# Nanobody substitutions against a Cellvibrionales OmpA-like domain-containing protein

Target sequence: MEIAGHTDSRGNDDYNLQLSSERAEAVCAFLIQNGVDATRLTAKGYGEQQPVASNEAESRRAQNRRVEMRFC

Starting nanobody: QVQLQESGGGLVQAGGSLRLSCAASERLGDSDFMGWYRQAPGKEREFVATIDYGGNALYADSVKGRFTISRDNAKNTVYLQMNSLKPEDTAVYYCAALRVEPSYPYLYWGQGTQVTVSS

Folding the sequences together gives this model.
């Protein structure tokens, strides 16, 4: 299972990649601290590269600002 | 600050079912995880289940196939459907919310609800 971090398209691309990675790693660390086997989890940031909604309006940008679990 | 309120606990016979609910005082964002943990007397708190905003779930092996976590994002509420209950499931069940946005993750805990499974 991958913990995947994402941002909307606002801001600097390199910053968004770093931010999404830090969020994914923090969620992953939290789950491990609270009893999830570390071998079940990985973490990766994708920055703004994988939108699920338009970045044109705040309500849609909010959907892109997400941390999600993915089967790997 | 997020406040979490659990409900739905109680006494049930082995093989029975219960549904726990946990309402959050604030809207949780698309990056926020919700989950359930439990603590039996004399034991450390253990992970039960967690769910992301999109409904993807992760379960402890001990409950997989018997418990189902779900969430209603419009109501800011997470549920735990517990089927085929066993005496070993007896514990205080805690709701947890991991709020990730806009900064580093912050963890919030509910006060807990007692589940007792009699043989």
């Amino acid at each position: 299972m991958e913990i995947a971090g994402h941002t909307d398209s606002r801001g600097n691309d390199d910053y968004n990649l770093q931010l999404s990675s830090e969020r994914a790693e923090a969620v992953c660390a939290f789950l491990i601290q609270n009893g999830v086997d570390a071998t079940r989890l990985t973490a990766k940031g994708y920055g703004e590269q994988q939108p699920v909604a338009s970045n044109e309006a705040e309500s849609r940008r909010a959907q892109n600002r997400r941390v999600e679990m993915r089967f790997c | 600050q997020v406040q979490l309120q659990e409900s739905g606990g109680g006494l049930v016979q082995a093989g029975g079912s219960l549904r726990l609910s946990c309402a959050a005082s604030e809207r949780l964002g698309d990056s926020d995880f919700m989950g359930w943990y439990r603590q039996a007397p004399g034991k450390e708190r253990e992970f039960v289940a967690t769910i992301d905003y999109g409904g993807n779930a992760l379960y402890a092996d001990s409950v997989k196939g018997r418990f189902t976590i779900s969430r209603d994002n419009a109501k800011n509420t997470v549920y735990l459907q517990m089927n085929s209950l066993k005496p070993e499931d007896t514990a205080v069940y805690y709701c947890a919310a991991l709020r990730v946005e806009p900064s580093y993750p912050y963890l919030y805990w509910g006060q807990g609800t007692q589940v007792t499974v009699s043989s």

The site spans a target helix bearing R23, V27 and F30, a loop containing V36, and a strand running from R66 to M69. The nanobody meets it with its three binding loops (CDR1, CDR2 and CDR3) and part of its framework. Numbering is sequential along each chain, and residues belong to the binder unless marked as the target's.

All structures and binding changes here are computed predictions, not measurements.

## Y59->R

Q: In CDR2, the backbone of Y59 hydrogen-bonds to target R40. Is predicted binding better with Y59->R?

A: No, about the same, so the start remains the running best. Arginine finds no lasting partner, suggesting that the old bond contributes little.

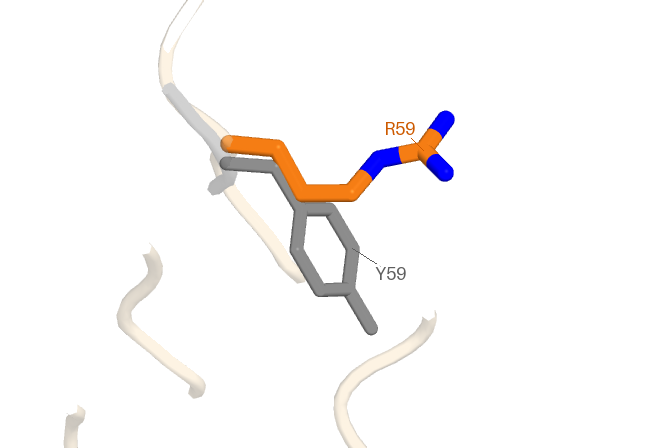
Y59->R, with the old side chain gray and the new one orange; target residues, blue in other close-ups, are too distant to appear. Only one of the repeated predictions is pictured each time, with dashes for its possible hydrogen bonds; some don't hold up in repeat predictions, and the text doesn't count them.

## D30->S

Q: In CDR1, D30 rests against target R66. Does predicted binding rise after D30->S?

A: Yes, it rises, and this variant becomes the running best. Serine keeps that contact and hydrogen-bonds to the backbone of target A62. A small, neutral hydroxyl may suit this spot better than a carboxylate.

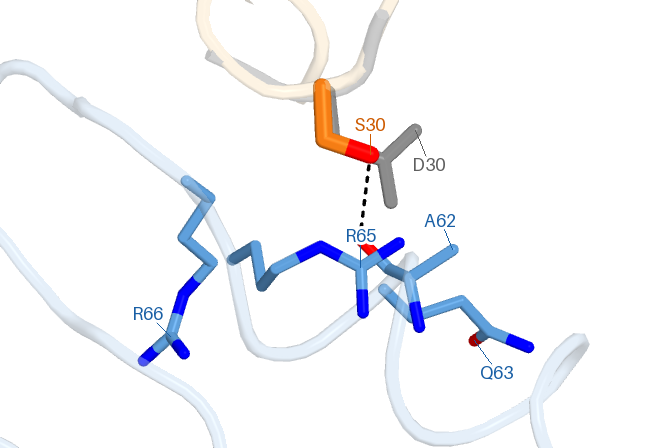
D30->S beside target A62, Q63, R65 and R66.

## P105->V

Q: In the running best, P105 of CDR3 has no consistent partner. Is P105->V an upgrade or a downgrade?

A: Neither; the prediction is a sideways move. Valine reaches target A26, but E101 loses its salt bridge to target R23.

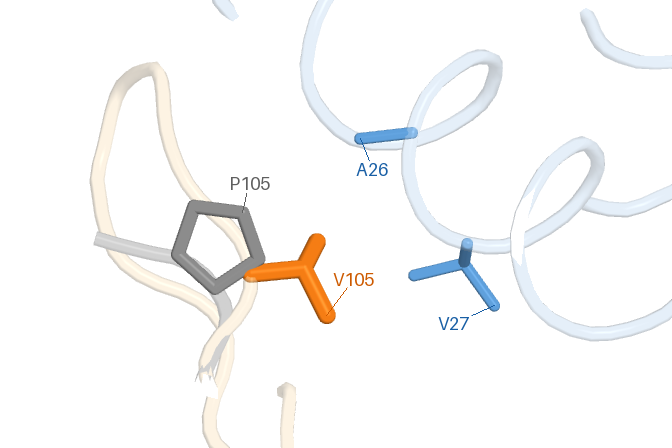
P105->V near target A26 and V27.

## S30->K

Q: S30 touches target R66 and bonds to the backbone of target A62. Does S30->K reduce binding?

A: No, modelled binding holds. Lysine lies along target Q63 and R66, and a backbone hydrogen bond with target V67 may replace the lost one.

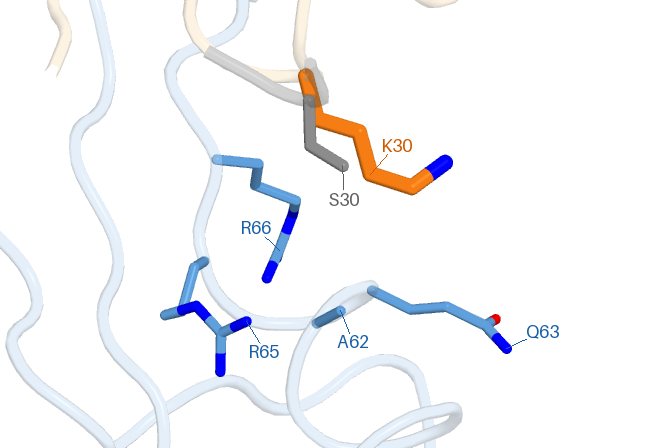
S30->K beside target A62, Q63, R65 and R66.

## E101->Y

Q: In CDR3, E101 forms a salt bridge with target R23. Does E101->Y favour predicted binding or disfavour it?

A: Neither, it seems. Tyrosine contacts target R23 and R65 and hydrogen-bonds to the backbone of target H6, perhaps compensating for the missing charge pair.

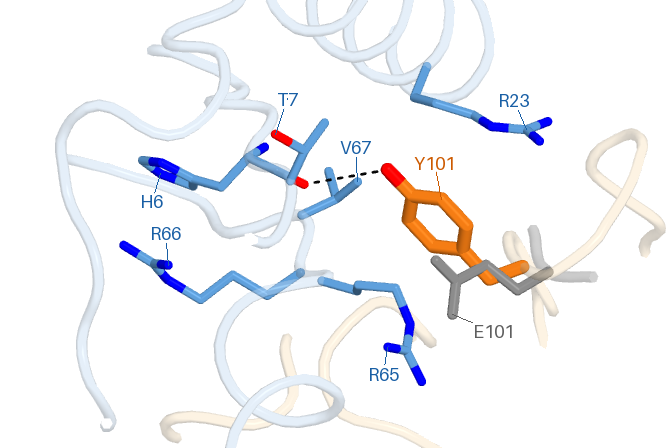
E101->Y among target H6, R23 and R65.

## N56->F

Q: N56 in CDR2 touches target M69 and hydrogen-bonds to its backbone. Is the nanobody expected to bind better with N56->F?

A: No, about the same. The ring meets target M1, M69, R70 and F71, apparently an even exchange of a hydrogen bond for broader packing.

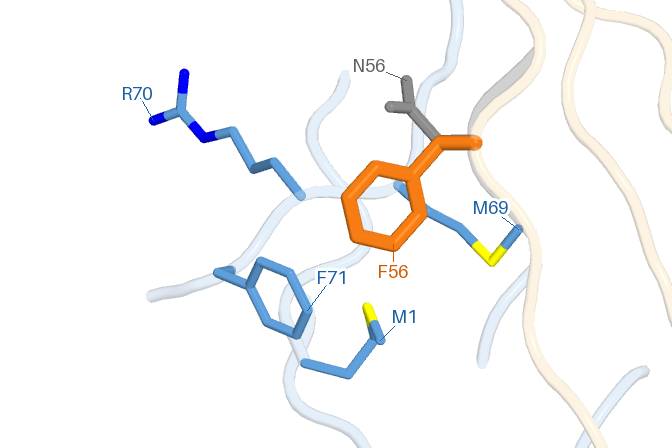
N56->F with target M1, M69, R70 and F71.

## S31->P

Q: S31 in CDR1 lies against target R66 and V67, bonding to the latter's backbone. Does computed binding rise after S31->P?

A: No, it stays flat. Proline makes no stable contact, but D32 takes over the bond to target V67, which may cushion the loss.

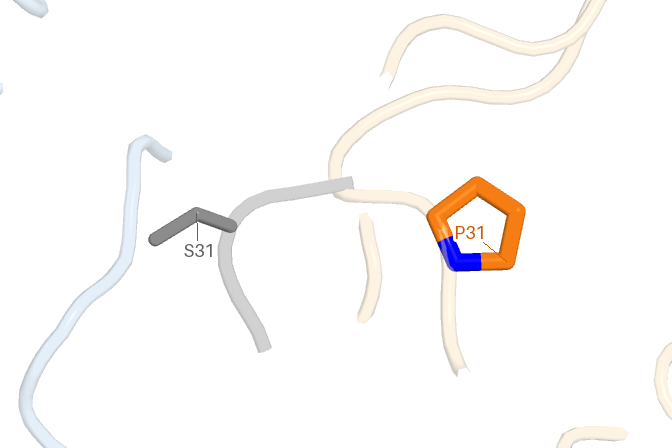
S31->P, with the old binder overlaid on the new pose and no target residue near enough to show.

## E101->T

Q: E101 still pairs with target R23 in the running best. For predicted binding, is E101->T an upgrade or a downgrade?

A: Neither; it is a sideways move. Threonine only grazes that arginine. Together with the tyrosine variant, this suggests that the salt bridge is dispensable.

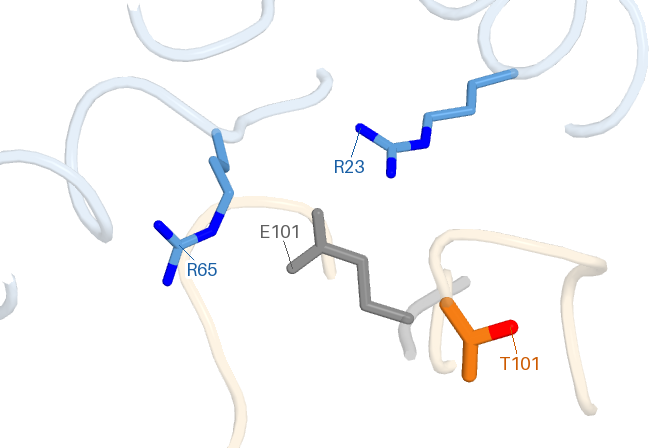
E101->T near target R23 and R65.

## L58->N

Q: L58 in CDR2 nestles among target M1, V36 and M69. Does L58->N reduce binding?

A: Yes, predicted binding drops sharply. The nanobody cannot be placed reliably, so its new contacts are unknown. A polar amide is probably a poor substitute for leucine in this hydrophobic patch.

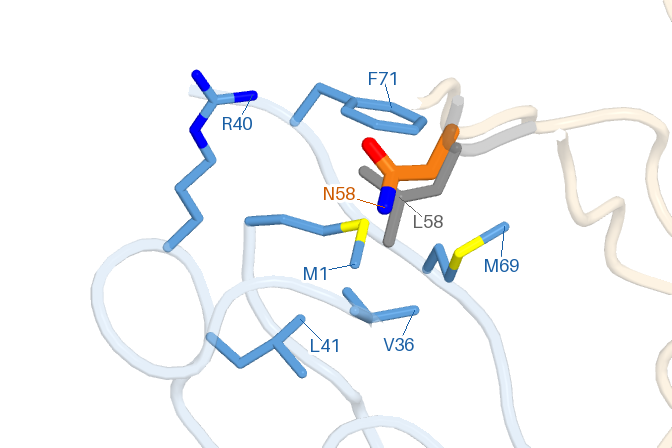
L58->N with target M1, V36, R40 and M69.

## P102->Y

Q: P102 in CDR3 just brushes target R23. Does P102->Y favour binding or disfavour it?

A: It favours predicted binding and joins D30->S in the running best. The backbone of Y102 hydrogen-bonds to target R23 and S103 reaches target E22, while the E101 salt bridge disappears. The benefit may come from how the loop settles rather than from the ring.

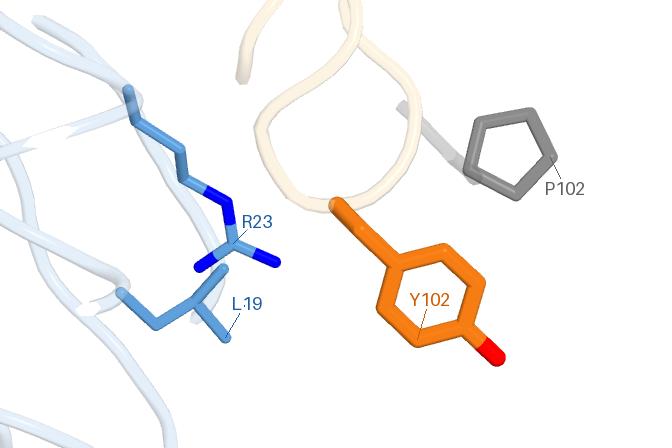
P102->Y near target L19 and R23, with the old binder overlaid on the new pose.

## L107->P

Q: Late in CDR3, L107 leans on target F30. Is modelled binding better with L107->P?

A: Yes, far better, and the substitution is carried forward. Proline keeps the contact, and framework W109 now meets target F30 too. Proline's compact, rigid ring may steady the loop and let the tryptophan approach.

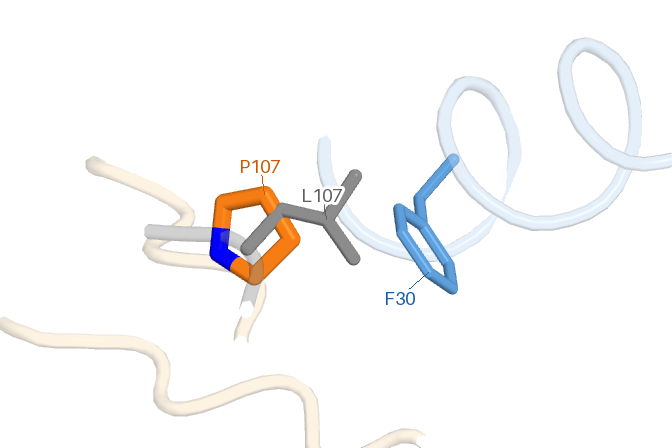
L107->P beside target F30.

## S103->Y

Q: S103 in CDR3 sits against target E22. Does predicted binding rise after S103->Y?

A: No, it falls steeply. Tyrosine contacts target L19 instead, and L58 loses target M1. The bulky ring may shift the binder, although contacts also form elsewhere, leaving the cause uncertain.

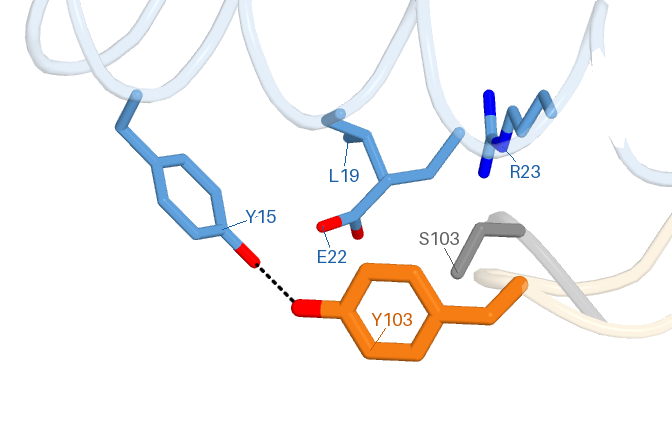
S103->Y with target Y15, L19, E22 and R23.

## V100->Q

Q: V100 in CDR3 lightly touches target R23 and V27. Is V100->Q an upgrade or a downgrade?

A: A large predicted downgrade. Glutamine only skims target R23, V27 and V67, CDR1 rearranges its hydrogen bonds, and S103 leaves target E22. A longer polar side chain may fit poorly beside the two valines.

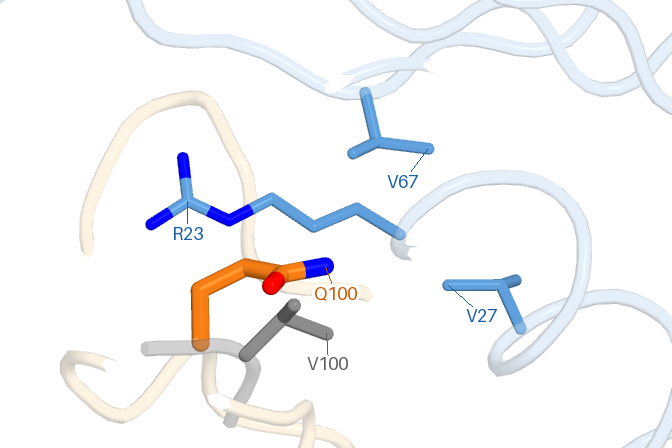
V100->Q near target R23, V27 and V67.

## S30->L

Q: S30 now touches target R66 and shares a backbone hydrogen bond with target V67. Does S30->L reduce predicted binding?

A: Yes, it does. Leucine preserves both contacts, but S31 loses its bond to the backbone of target R65. Since lysine is tolerated in an earlier variant, hydrophobicity seems a likelier problem than size.

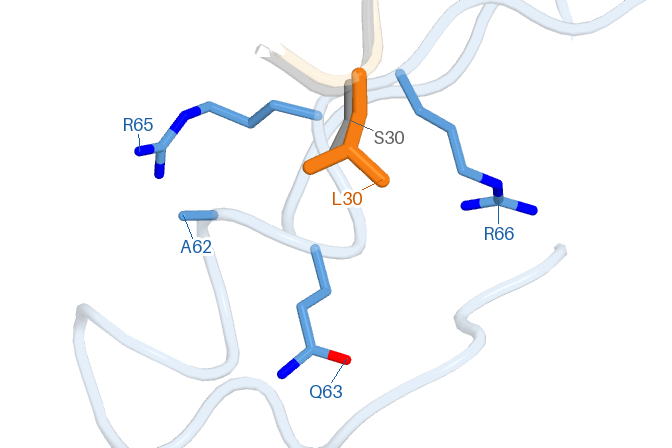
S30->L beside target A62, Q63, R65 and R66.

## D52->N

Q: D52 in CDR2 contacts target E68 and hydrogen-bonds to the backbone of target M69. Does D52->N favour binding or disfavour it?

A: It strongly disfavours modelled binding. Asparagine still touches target M69 but bonds to the backbone of target V67, while N56 and L58 lose their hold on that methionine. Unlike a carboxylate, the amide can donate hydrogen bonds, which may draw CDR2 out of position.

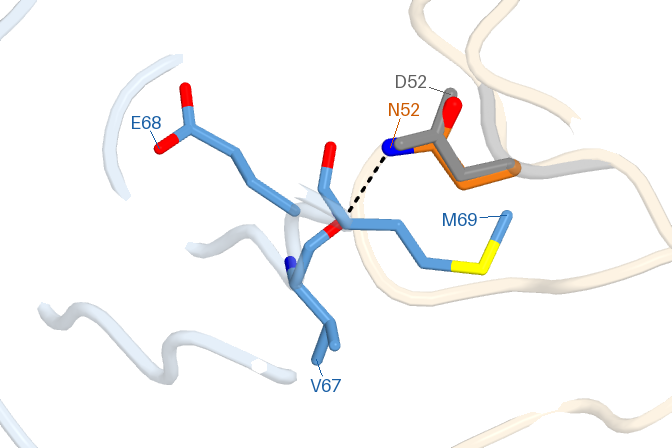
D52->N along target V67, E68 and M69.

## Y102->P

Q: Y102 bonds through its backbone to target R23. Is predicted binding better with the reversal Y102->P?

A: No, about the same, so tyrosine stays. Proline makes the same bond and touches target L19. With P107 present, the loop apparently no longer needs tyrosine to reach that arginine.

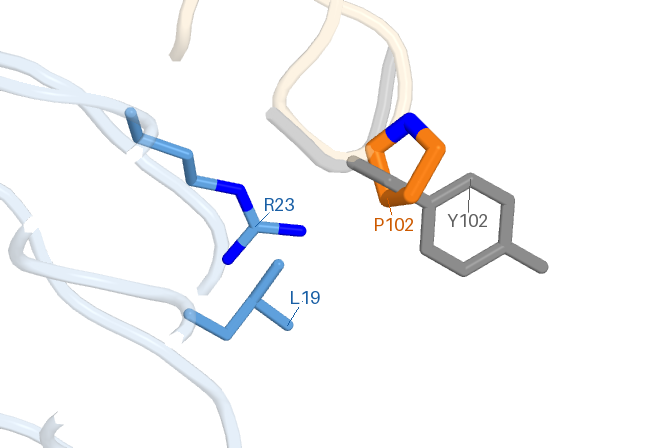
Y102->P near target L19 and R23.

## D52->Y

Q: D52 still lies beside target E68, bonded to the backbone of target M69. Does computed binding rise after D52->Y?

A: No, it falls a long way. Tyrosine touches both residues without making the bond, S30 loses target R66 and V67, and T50 loses target L31. Both replacements of D52 forfeit the same hydrogen bond, suggesting that it anchors the loop.

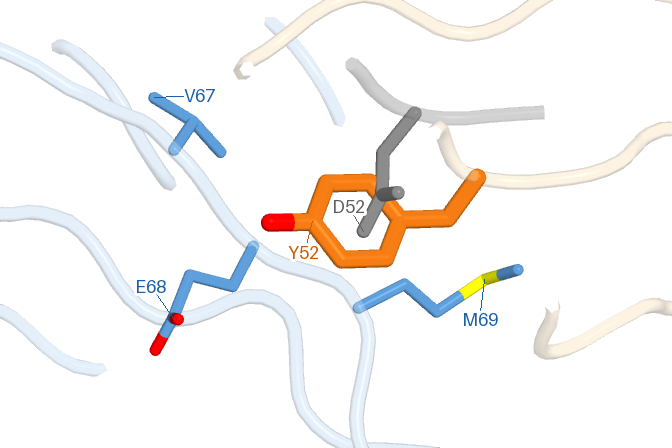
D52->Y along target V67, E68 and M69.

## T50->V

Q: T50 in CDR2 fits against target L31 and M69. Is T50->V an upgrade or a downgrade?

A: A predicted downgrade. The similarly shaped valine keeps both contacts, yet W109 parts from target F30 and N34. Threonine's hydroxyl may help organise the binder, but the local contacts do not explain the loss.

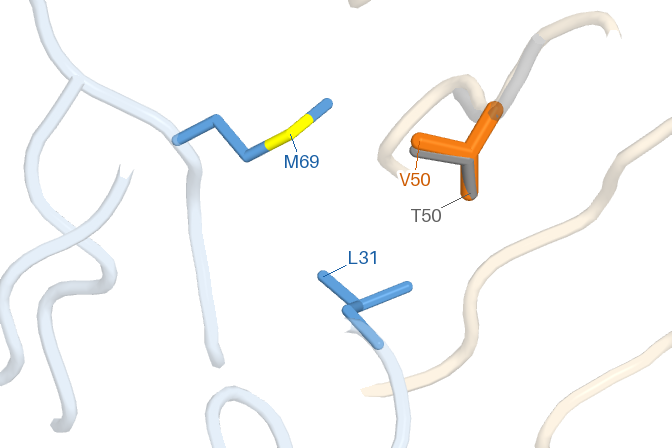
T50->V beside target L31 and M69.

## L98->F

Q: L98 in CDR3 spans target V27 and F30. Does L98->F reduce binding?

A: Yes, predicted binding is much weaker. Phenylalanine retains only target F30, and Y102 loses its bond to target R23. The larger, flat ring probably cannot sit against the helix as leucine does.

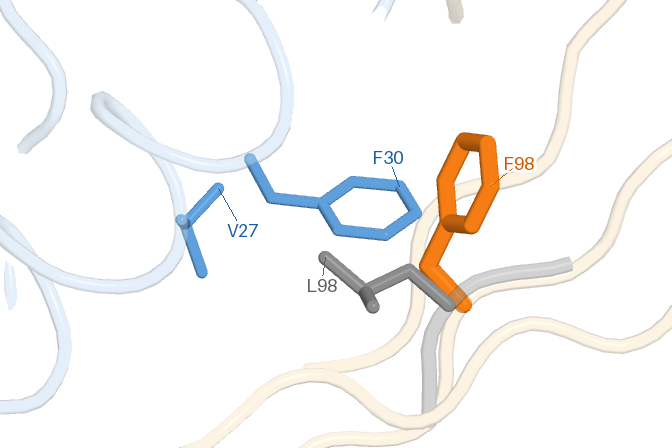
L98->F beside target V27 and F30.

## D30->S/P102->Y/L107->P

The overall best design carries D30->S/P102->Y/L107->P. It is predicted to bind far better than the start, with a confidently modelled interface.

Final sequence: QVQLQESGGGLVQAGGSLRLSCAASERLGSSDFMGWYRQAPGKEREFVATIDYGGNALYADSVKGRFTISRDNAKNTVYLQMNSLKPEDTAVYYCAALRVEYSYPYPYWGQGTQVTVSS

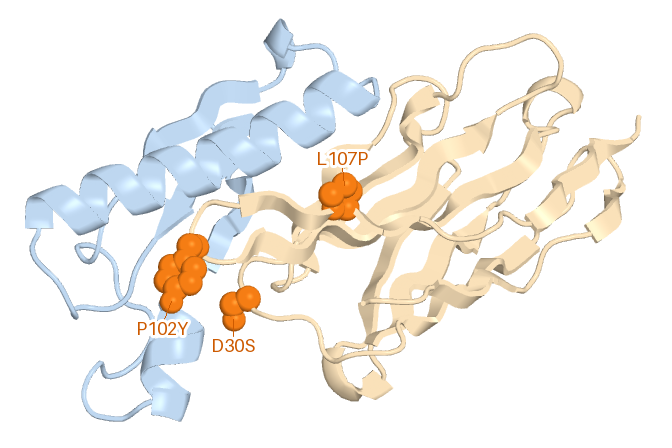
The final complex, with the target pale blue, the binder pale orange and the side chains from D30->S/P102->Y/L107->P as orange spheres.

## What this target wants from a binder

The predictions favour well-fitted hydrophobic side chains on the target's nonpolar surface: L58 against target M1, V36 and M69, L98 across target V27 and F30, and P107 with W109 at target F30. F33, Y37 and F47 also line the interface, though no variant tests them.

Along the target strand, they favour small polar residues: aspartate at 52 to bond with the backbone of target M69, threonine at 50, and serine at 30, where lysine also serves. Near target E22 and R23, they favour a compact valine at 100, a small serine at 103 and, probably, a backbone hydrogen bond from 102. Positions 31, 56, 59, 101 and 105 tolerate the substitutions tried, without gain.

The predictions argue against polar amides at 58 and 100, aromatic rings at 98 and 103, asparagine or tyrosine at 52, valine at 50, and aspartate or leucine at 30.